The target was a helix-turn-helix transcriptional regulator from Mesorhizobium.

Target sequence: MTKVEHLTPHQSREARRLLNWSRVRLAVKSSLGEGTIGDFENGRRIPRSWKLAAMRQALEGAGVVFAVGGPKLSDPPKGEAGTATPDG

Starting nanobody (the binder), numbered sequentially along its chain: QVQLQESGGGLVQAGGSLRLSCAASGTISSDSITGWYRQAPGKEREFVAAITRRGNADYADSVKGRFTISRDNAKNTVYLQMNSLKPEDTAVYYCAVLNFDPRTGIGTEYWGQGTQVTVSS

Predicted structure:
Amino acid sequence: MTKVEHLTPHQSREARRLLNWSRVRLAVKSSLGEGTIGDFENGRRIPRSWKLAAMRQALEGAGVVFAVGGPKLSDPPKGEAGTATPDG
Amino acid sequence: QVQLQESGGGLVQAGGSLRLSCAASGTISSDSITGWYRQAPGKEREFVAAITRRGNADYADSVKGRFTISRDNAKNTVYLQMNSLKPEDTAVYYCAVLNFDPRTGIGTEYWGQGTQVTVSS
């Protein structure tokens, strides 16, 4: 009965952290409002399935793999890595 | 319907600055996102920066610290200030607005025609 695992708020936040993406960046990449993503990630509202799929597709397209034990990067983007490298 | 007009492109020496403008006509939703994208010859279009109506911005790593996106709500215009320009910034720059239907939440992308930025060494 398991077709596709739905993206959870925790998975979304962790995937963005791995990519060093703001909610704005995910919103742009998934063609959703920033508020939709924020409400989802904060547990205030569950979006319709097509919105969850769009968020997941955007994250996977950027290199996130949703595996047992949580999201991981297949090829971390060097310019978007969340390393604490301060710049101007 | 939303129409976008870019301006401010041109030829500039490396290390120089340009300011791009994106003027929007039509109804822009309160949750819209305006972004800049660029495409160099033979390459895929890439994200540069985006800003929400409230002023929350995001940038590609390649432009952080050099480019600033801002908006003037009175003029319905979004700007991209580009400083410390490099030859690899040479591209056609496109403005895009992701606008949302308040009833359905469905987003529609509107694109400008593009403006050429050329950075000579």
């Amino acid at each position: 009965m398991t077709k596709v695992e739905h993206l959870t708020p925790h998975q979304s936040r962790e995937a963005r952290r791995l990519l060093n993406w703001s909610r704005v960046r995910l919103a742009v990449k998934s063609s959703l409002g920033e508020g939709t993503i924020g409400d989802f990630e904060n547990g205030r509202r569950i979006p319709r399935s097509w919105k969850l799929a769009a968020m997941r597709q955007a994250l996977e397209g950027a290199g996130v793999v949703f595996a047992v034990g949580g999201p991981k990067l297949s090829d971390p983007p060097k310019g978007e890595a969340g390393t604490a490298t301060p710049d101007g | 319907q939303v129409q976008l007009q870019e301006s401010g492109g041109g030829l500039v020496q490396a290390g120089g600055s340009l300011r791009l403008s994106c003027a929007a006509s039509g109804t822009i939703s309160s949750d819209s996102i305006t972004g800049w994208y660029r495409q160099a010859p033979g390459k895929e279009r890439e994200f540069v920066a985006a800003i929400t109506r409230r002023g929350n911005a995001d940038y590609a790593d390649s432009v952080k610290g050099r480019f600033t996106i801002s908006r003037d709500n009175a003029k319905n215009t979004v700007y991209l200030q580009m400083n410390s320009l490099k030859p690899e910034d040479t591209a056609v720059y496109y403005c895009a607005v992701l606008n949302f239907d308040p009833r359905t939440g469905i987003g529609t992308e509107y694109w400008g025609q593009g403006t050429q930025v050329t950075v000579s060494s």

All structures and binding effects described here were computed, not measured.

## Variant 1

Swapping binder A to W at position 50 (CDR2) and L to Y at 98 (CDR3) was predicted to be harmful. A50 had grazed target V24 and V28, and L98 had rested against target S31. The variant could not be placed reliably, perhaps because the aromatic rings needed too much room. The starting design remained the running best.

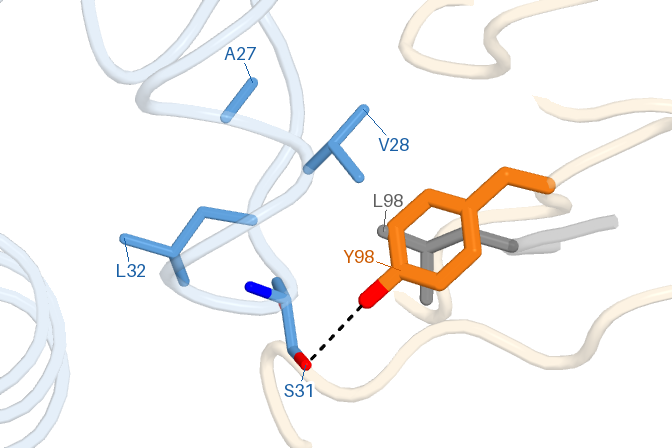
L to Y at 98, with the old side chain gray, the new one orange, and target A27, V28, S31 and L32 blue. Dashes in these pictures mark polar contacts in a single prediction; the discussion ignores those that don't recur across predictions.

## Variant 2

With A to T at position 57 (CDR2) and I to E at 106 (CDR3), predicted affinity rose sharply. Binder T57 brushed target V24, where alanine had made no steady contact, while E106 gave up isoleucine's faint contact with target W50. These small shifts did not explain the gain. Both swaps entered the running best.

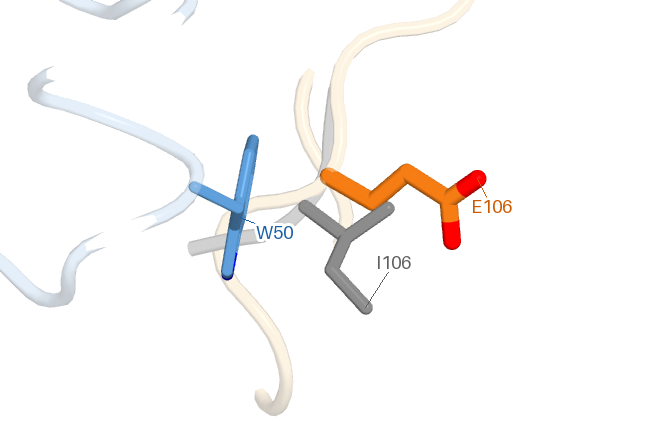
I to E at 106, with target W50.

## Variant 3

I to M at position 33 (CDR1) with Y to Q at 59 (CDR2) was predicted to be very damaging. Binder I33 had nestled against A27 and V28 on a target helix, and the backbone of binder Y59 had hydrogen-bonded to target R25. No dependable binding mode emerged. Glutamine could offer the same backbone bond, so flexible methionine may have been the poorer fit.

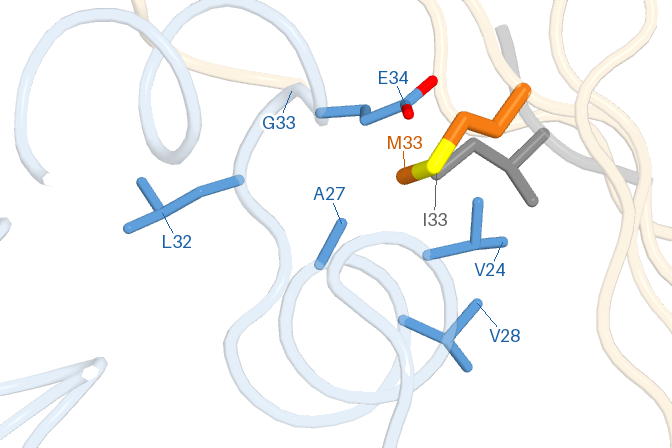
I to M at 33, with target V24, A27, V28 and L32.

## Variant 4

The calculation strongly disfavored N to D at position 56 (CDR2) combined with G to A at 107 (CDR3). Binder N56 had hydrogen-bonded to target E34, whereas aspartate set a negative charge beside that glutamate. Binder R54 also ended up near the like-charged target R23. Repulsion probably outweighed any benefit from binder A107 settling against target S31, which glycine had only skimmed.

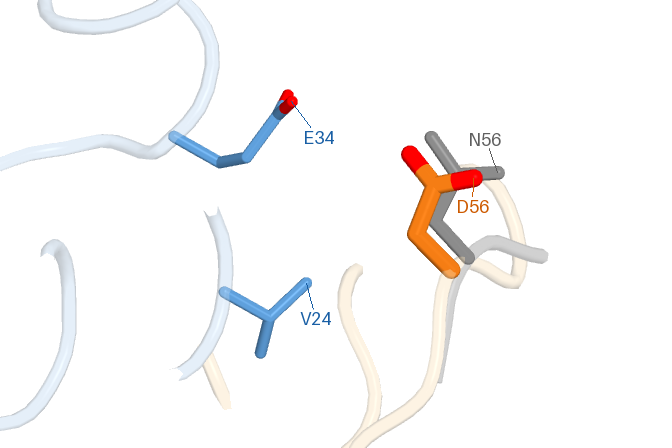
N to D at 56, with target V24 and E34.

## Variant 5

A variant with I to F at position 33 and L to V at 98 was predicted to bind far more weakly. Its placement was uncertain. Phenylalanine may have crowded target A27 and V28, while the shorter valine may have fallen short of target S31.

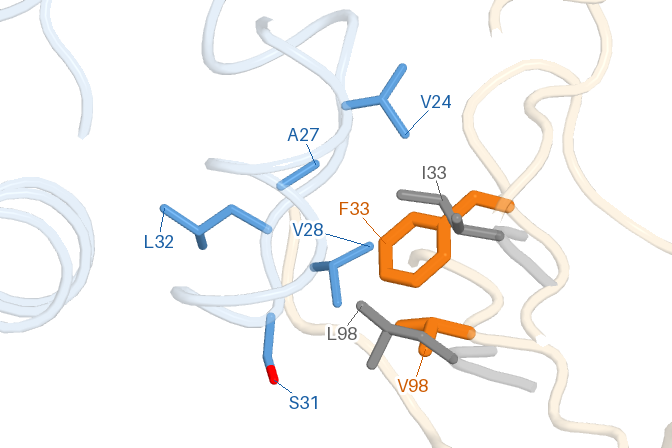
I to F at 33 and L to V at 98, with target A27, V28 and S31.

## Variant 6

Predicted affinity fell steeply with I to W at position 33 and D to W at 58 (CDR2). Binder D58 had formed a salt bridge with target R25, hydrogen-bonded to target S22 and lain against target V24 and R25. Tryptophan could not supply that negative charge, and at 33 it added bulk beside target A27 and V28. No convincing complex resulted.

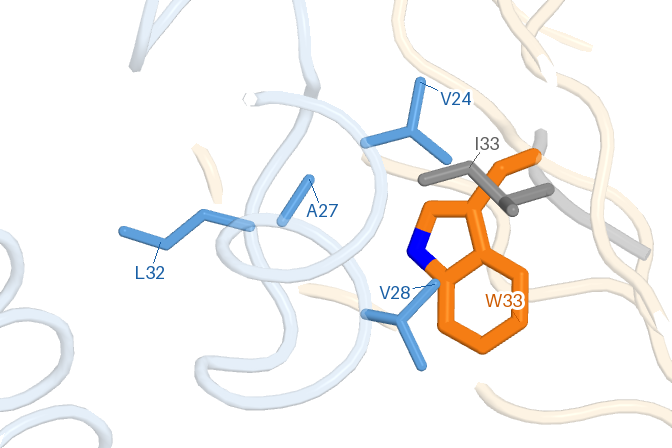
I to W at 33, with target V24, A27, V28 and L32.

## Variant 7

P to G at position 102 and G to A at 107, both in CDR3, were together predicted to be advantageous. Neither residue at 102 touched the target steadily, though glycine may have let the loop relax. Alanine's methyl group firmed up glycine's marginal contact with target S31. Its presence here also pointed to D56 as the likelier problem in variant 4. Both swaps joined the running best, in which binder E106 lay against target W50.

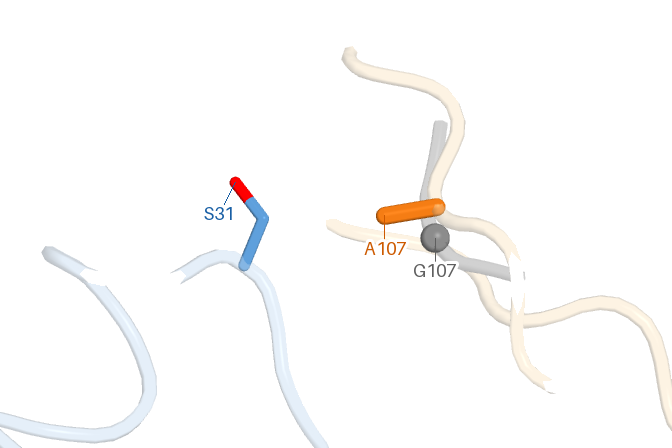
G to A at 107, with target S31.

## Variant 8

Y to W at position 59 with F to I at 100 (CDR3) was predicted to be very harmful. Binder W59 kept the backbone hydrogen bond to target R25. However, binder F100 had spanned target S31, L32 and G33, and isoleucine reached only L32. Binder E106 also lost target W50. A flat ring seemed better suited to covering this target loop than a branched chain.

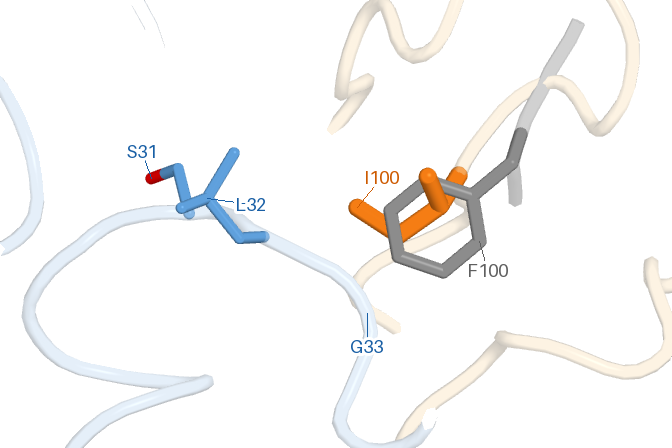
F to I at 100, with target S31, L32 and G33.

## Variant 9

Swapping L to V at position 98 and A to Q at 107 lowered predicted affinity greatly. Both original residues had leaned on target S31, and the variant found no reliable position. Shortening one side chain while lengthening the other may have spoiled their shared fit.

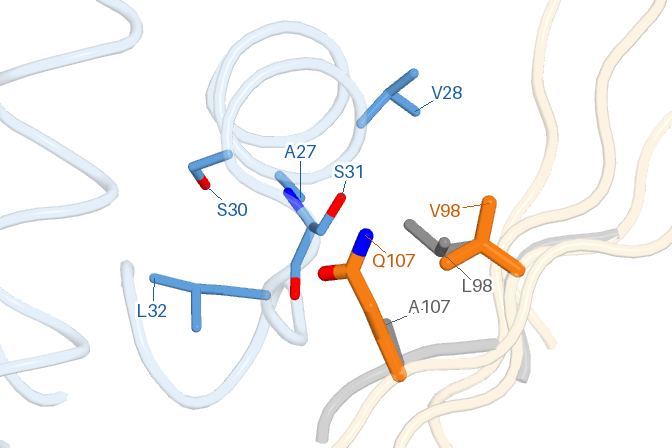
L to V at 98 and A to Q at 107, laid onto the earlier design's pose, with target S30, S31 and L32.

## Variant 10

A to V at position 50 and T to Y at 104 (CDR3) were heavily disfavored by the calculation. Binder A50 had lightly touched target V24 and V28, as binder T104 had target W50 and K51. The binding mode became uncertain, so light contact did not necessarily mean spare room.

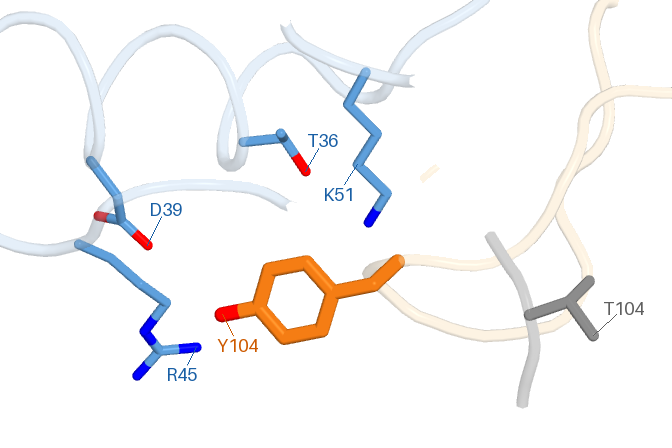
T to Y at 104, laid onto the earlier design's pose, with target T36, D39, R45 and K51.

## Variant 11

With T to P at position 104 and A to I at 107, the nanobody was predicted to bind much more weakly. It could not be positioned with confidence. Proline may have constrained the loop near target W50 and K51, and isoleucine may have been too large beside target S31.

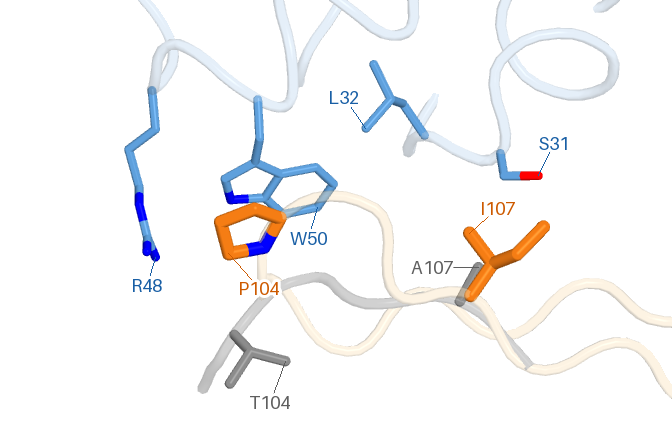
T to P at 104 and A to I at 107, laid onto the earlier design's pose, with target S31, L32, R48 and W50.

## Variant 12

Two CDR2 swaps, T to K at position 52 and T to L at 57, were predicted to be highly damaging. Binder T52 had sat against target V24 and E34, with binder T57 grazing V24. Lysine might have paired with the glutamate, but no trustworthy complex formed, possibly because this spot needed threonine's compact shape.

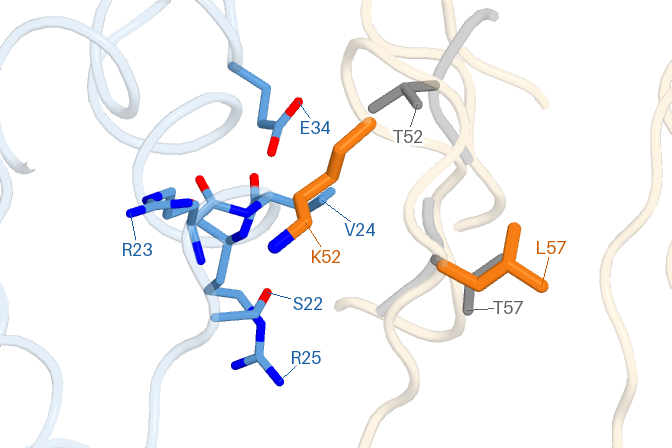
T to K at 52 and T to L at 57, laid onto the earlier design's pose, with target V24, R25 and E34.

## Variant 13

Predicted affinity dropped far with T to S at position 52 and E to G at 106. Serine removed a methyl group near target V24 and E34, and glycine removed the side chain lying on target W50. Either loss could have accounted for the unresolved placement.

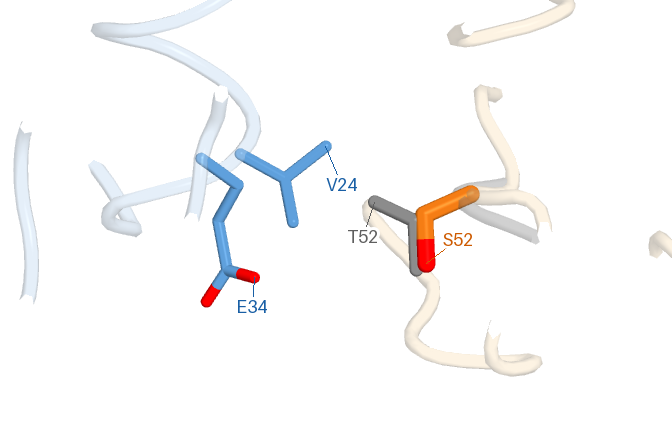
T to S at 52, laid onto the earlier design's pose, with target V24 and E34.

## Variant 14

T to I at both position 57 and position 104 was disfavored by the calculation. Binder I57 brushed target S22 as well as V24, while binder I104 skimmed target R48 and W50 instead of W50 and K51. These faint contacts offered no clear explanation, although both sites had lost a hydroxyl group.

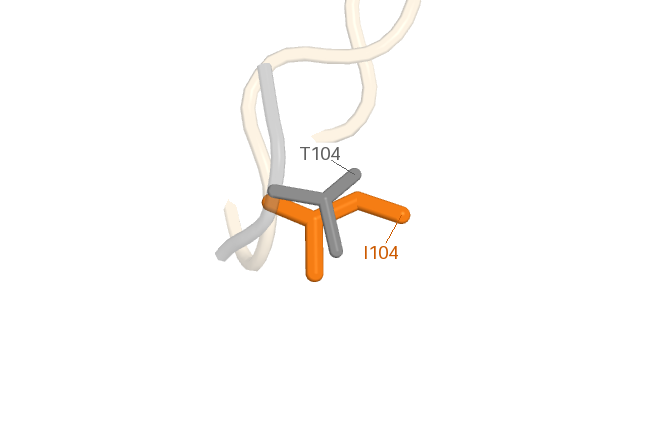
T to I at 104, with no target residue close enough to be drawn.

## Variant 15

Pairing L to F at position 98 with T to S at 104 was predicted to be severely harmful. The complex was poorly defined. With tyrosine and valine also appearing in losing pairs, leucine's particular shape may have mattered against target S31, though serine near target W50 and K51 could have contributed.

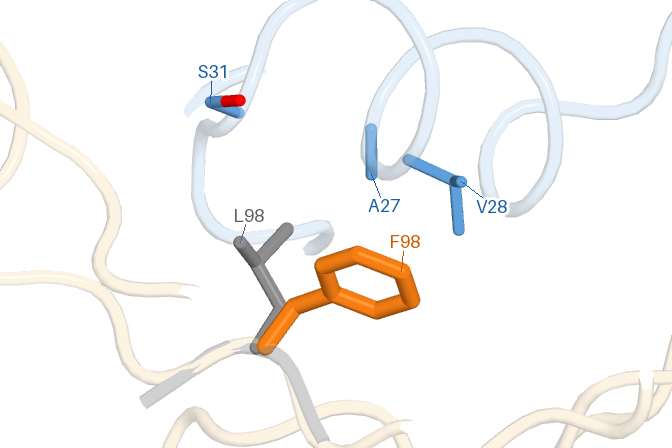
L to F at 98, laid onto the earlier design's pose, with target A27, V28 and S31.

## Variant 16

I to V at position 33 and T to S at 104 produced a large fall in predicted affinity. Each swap removed just one carbon, yet the placement became unreliable. Valine may have underfilled the space against target A27 and V28, but serine, shared with variant 15, was also suspect.

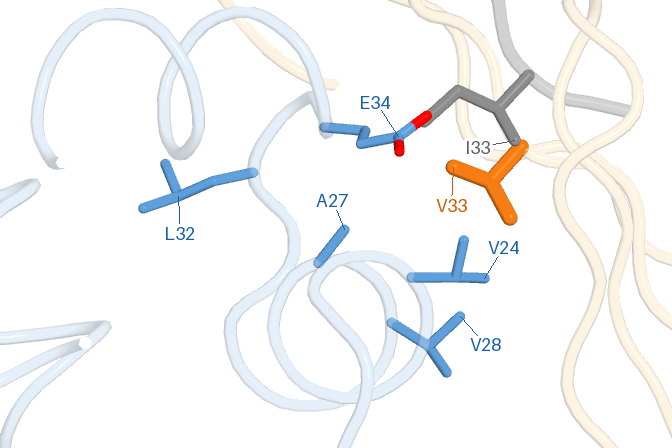
I to V at 33, with target V24, A27, V28 and L32.

## Variant 17

T to V at position 104 with E to S at 106 was predicted to weaken binding greatly. No credible arrangement emerged. Valine kept threonine's shape without its hydroxyl, and serine probably lacked glutamate's reach toward target W50.

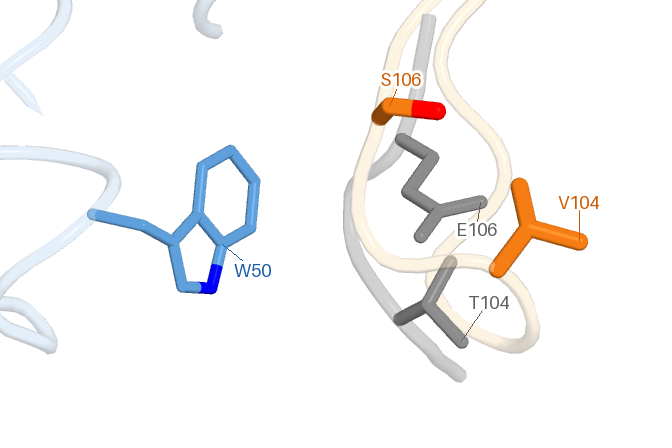
T to V at 104 and E to S at 106, with target W50.

## What the predictions favored

The overall best was variant 7, carrying A to T at 57, P to G at 102, I to E at 106 and G to A at 107. It was predicted to bind far more tightly than the starting design, with moderate confidence in its interface.

Final sequence: QVQLQESGGGLVQAGGSLRLSCAASGTISSDSITGWYRQAPGKEREFVAAITRRGNTDYADSVKGRFTISRDNAKNTVYLQMNSLKPEDTAVYYCAVLNFDGRTGEATEYWGQGTQVTVSS

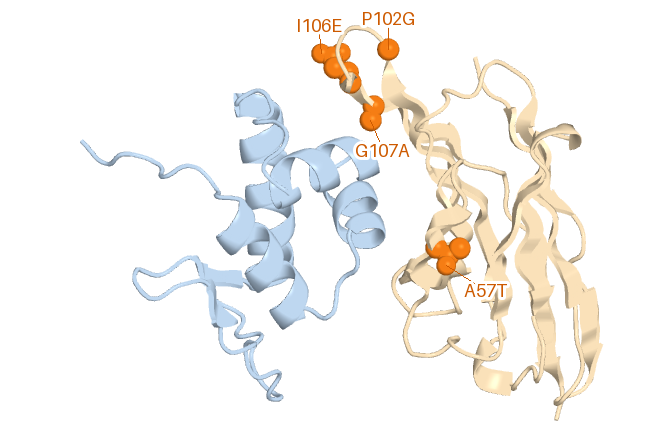
The final complex, with the target pale blue, the binder pale orange and the side chains that differ from the start as orange spheres.

Because every swap came in a pair, preferences at single positions remained inferences. Along the target helix, the predictions favored binder I33, a branched hydrophobe, against A27 and V28, and compact binder T52 against V24 and the nearby E34. Target R25 was held by the acidic binder D58, the backbone of binder Y59 and framework F47. Beside target E34, they preferred a neutral hydrogen-bonding group, binder N56.

On the target's S31 to G33 loop, they favored a leucine at binder position 98, an aromatic ring at 100 and a small alanine at 107. Binder E106 provided a long side chain against target W50, with threonines at 57 and 104 at the margins.

The calculations argued against an acid facing target E34, extra bulk at binder positions 50 and 107, loss of the charge at 58 or the ring at 100, and changes of side-chain size or shape at 33, 52 and 98.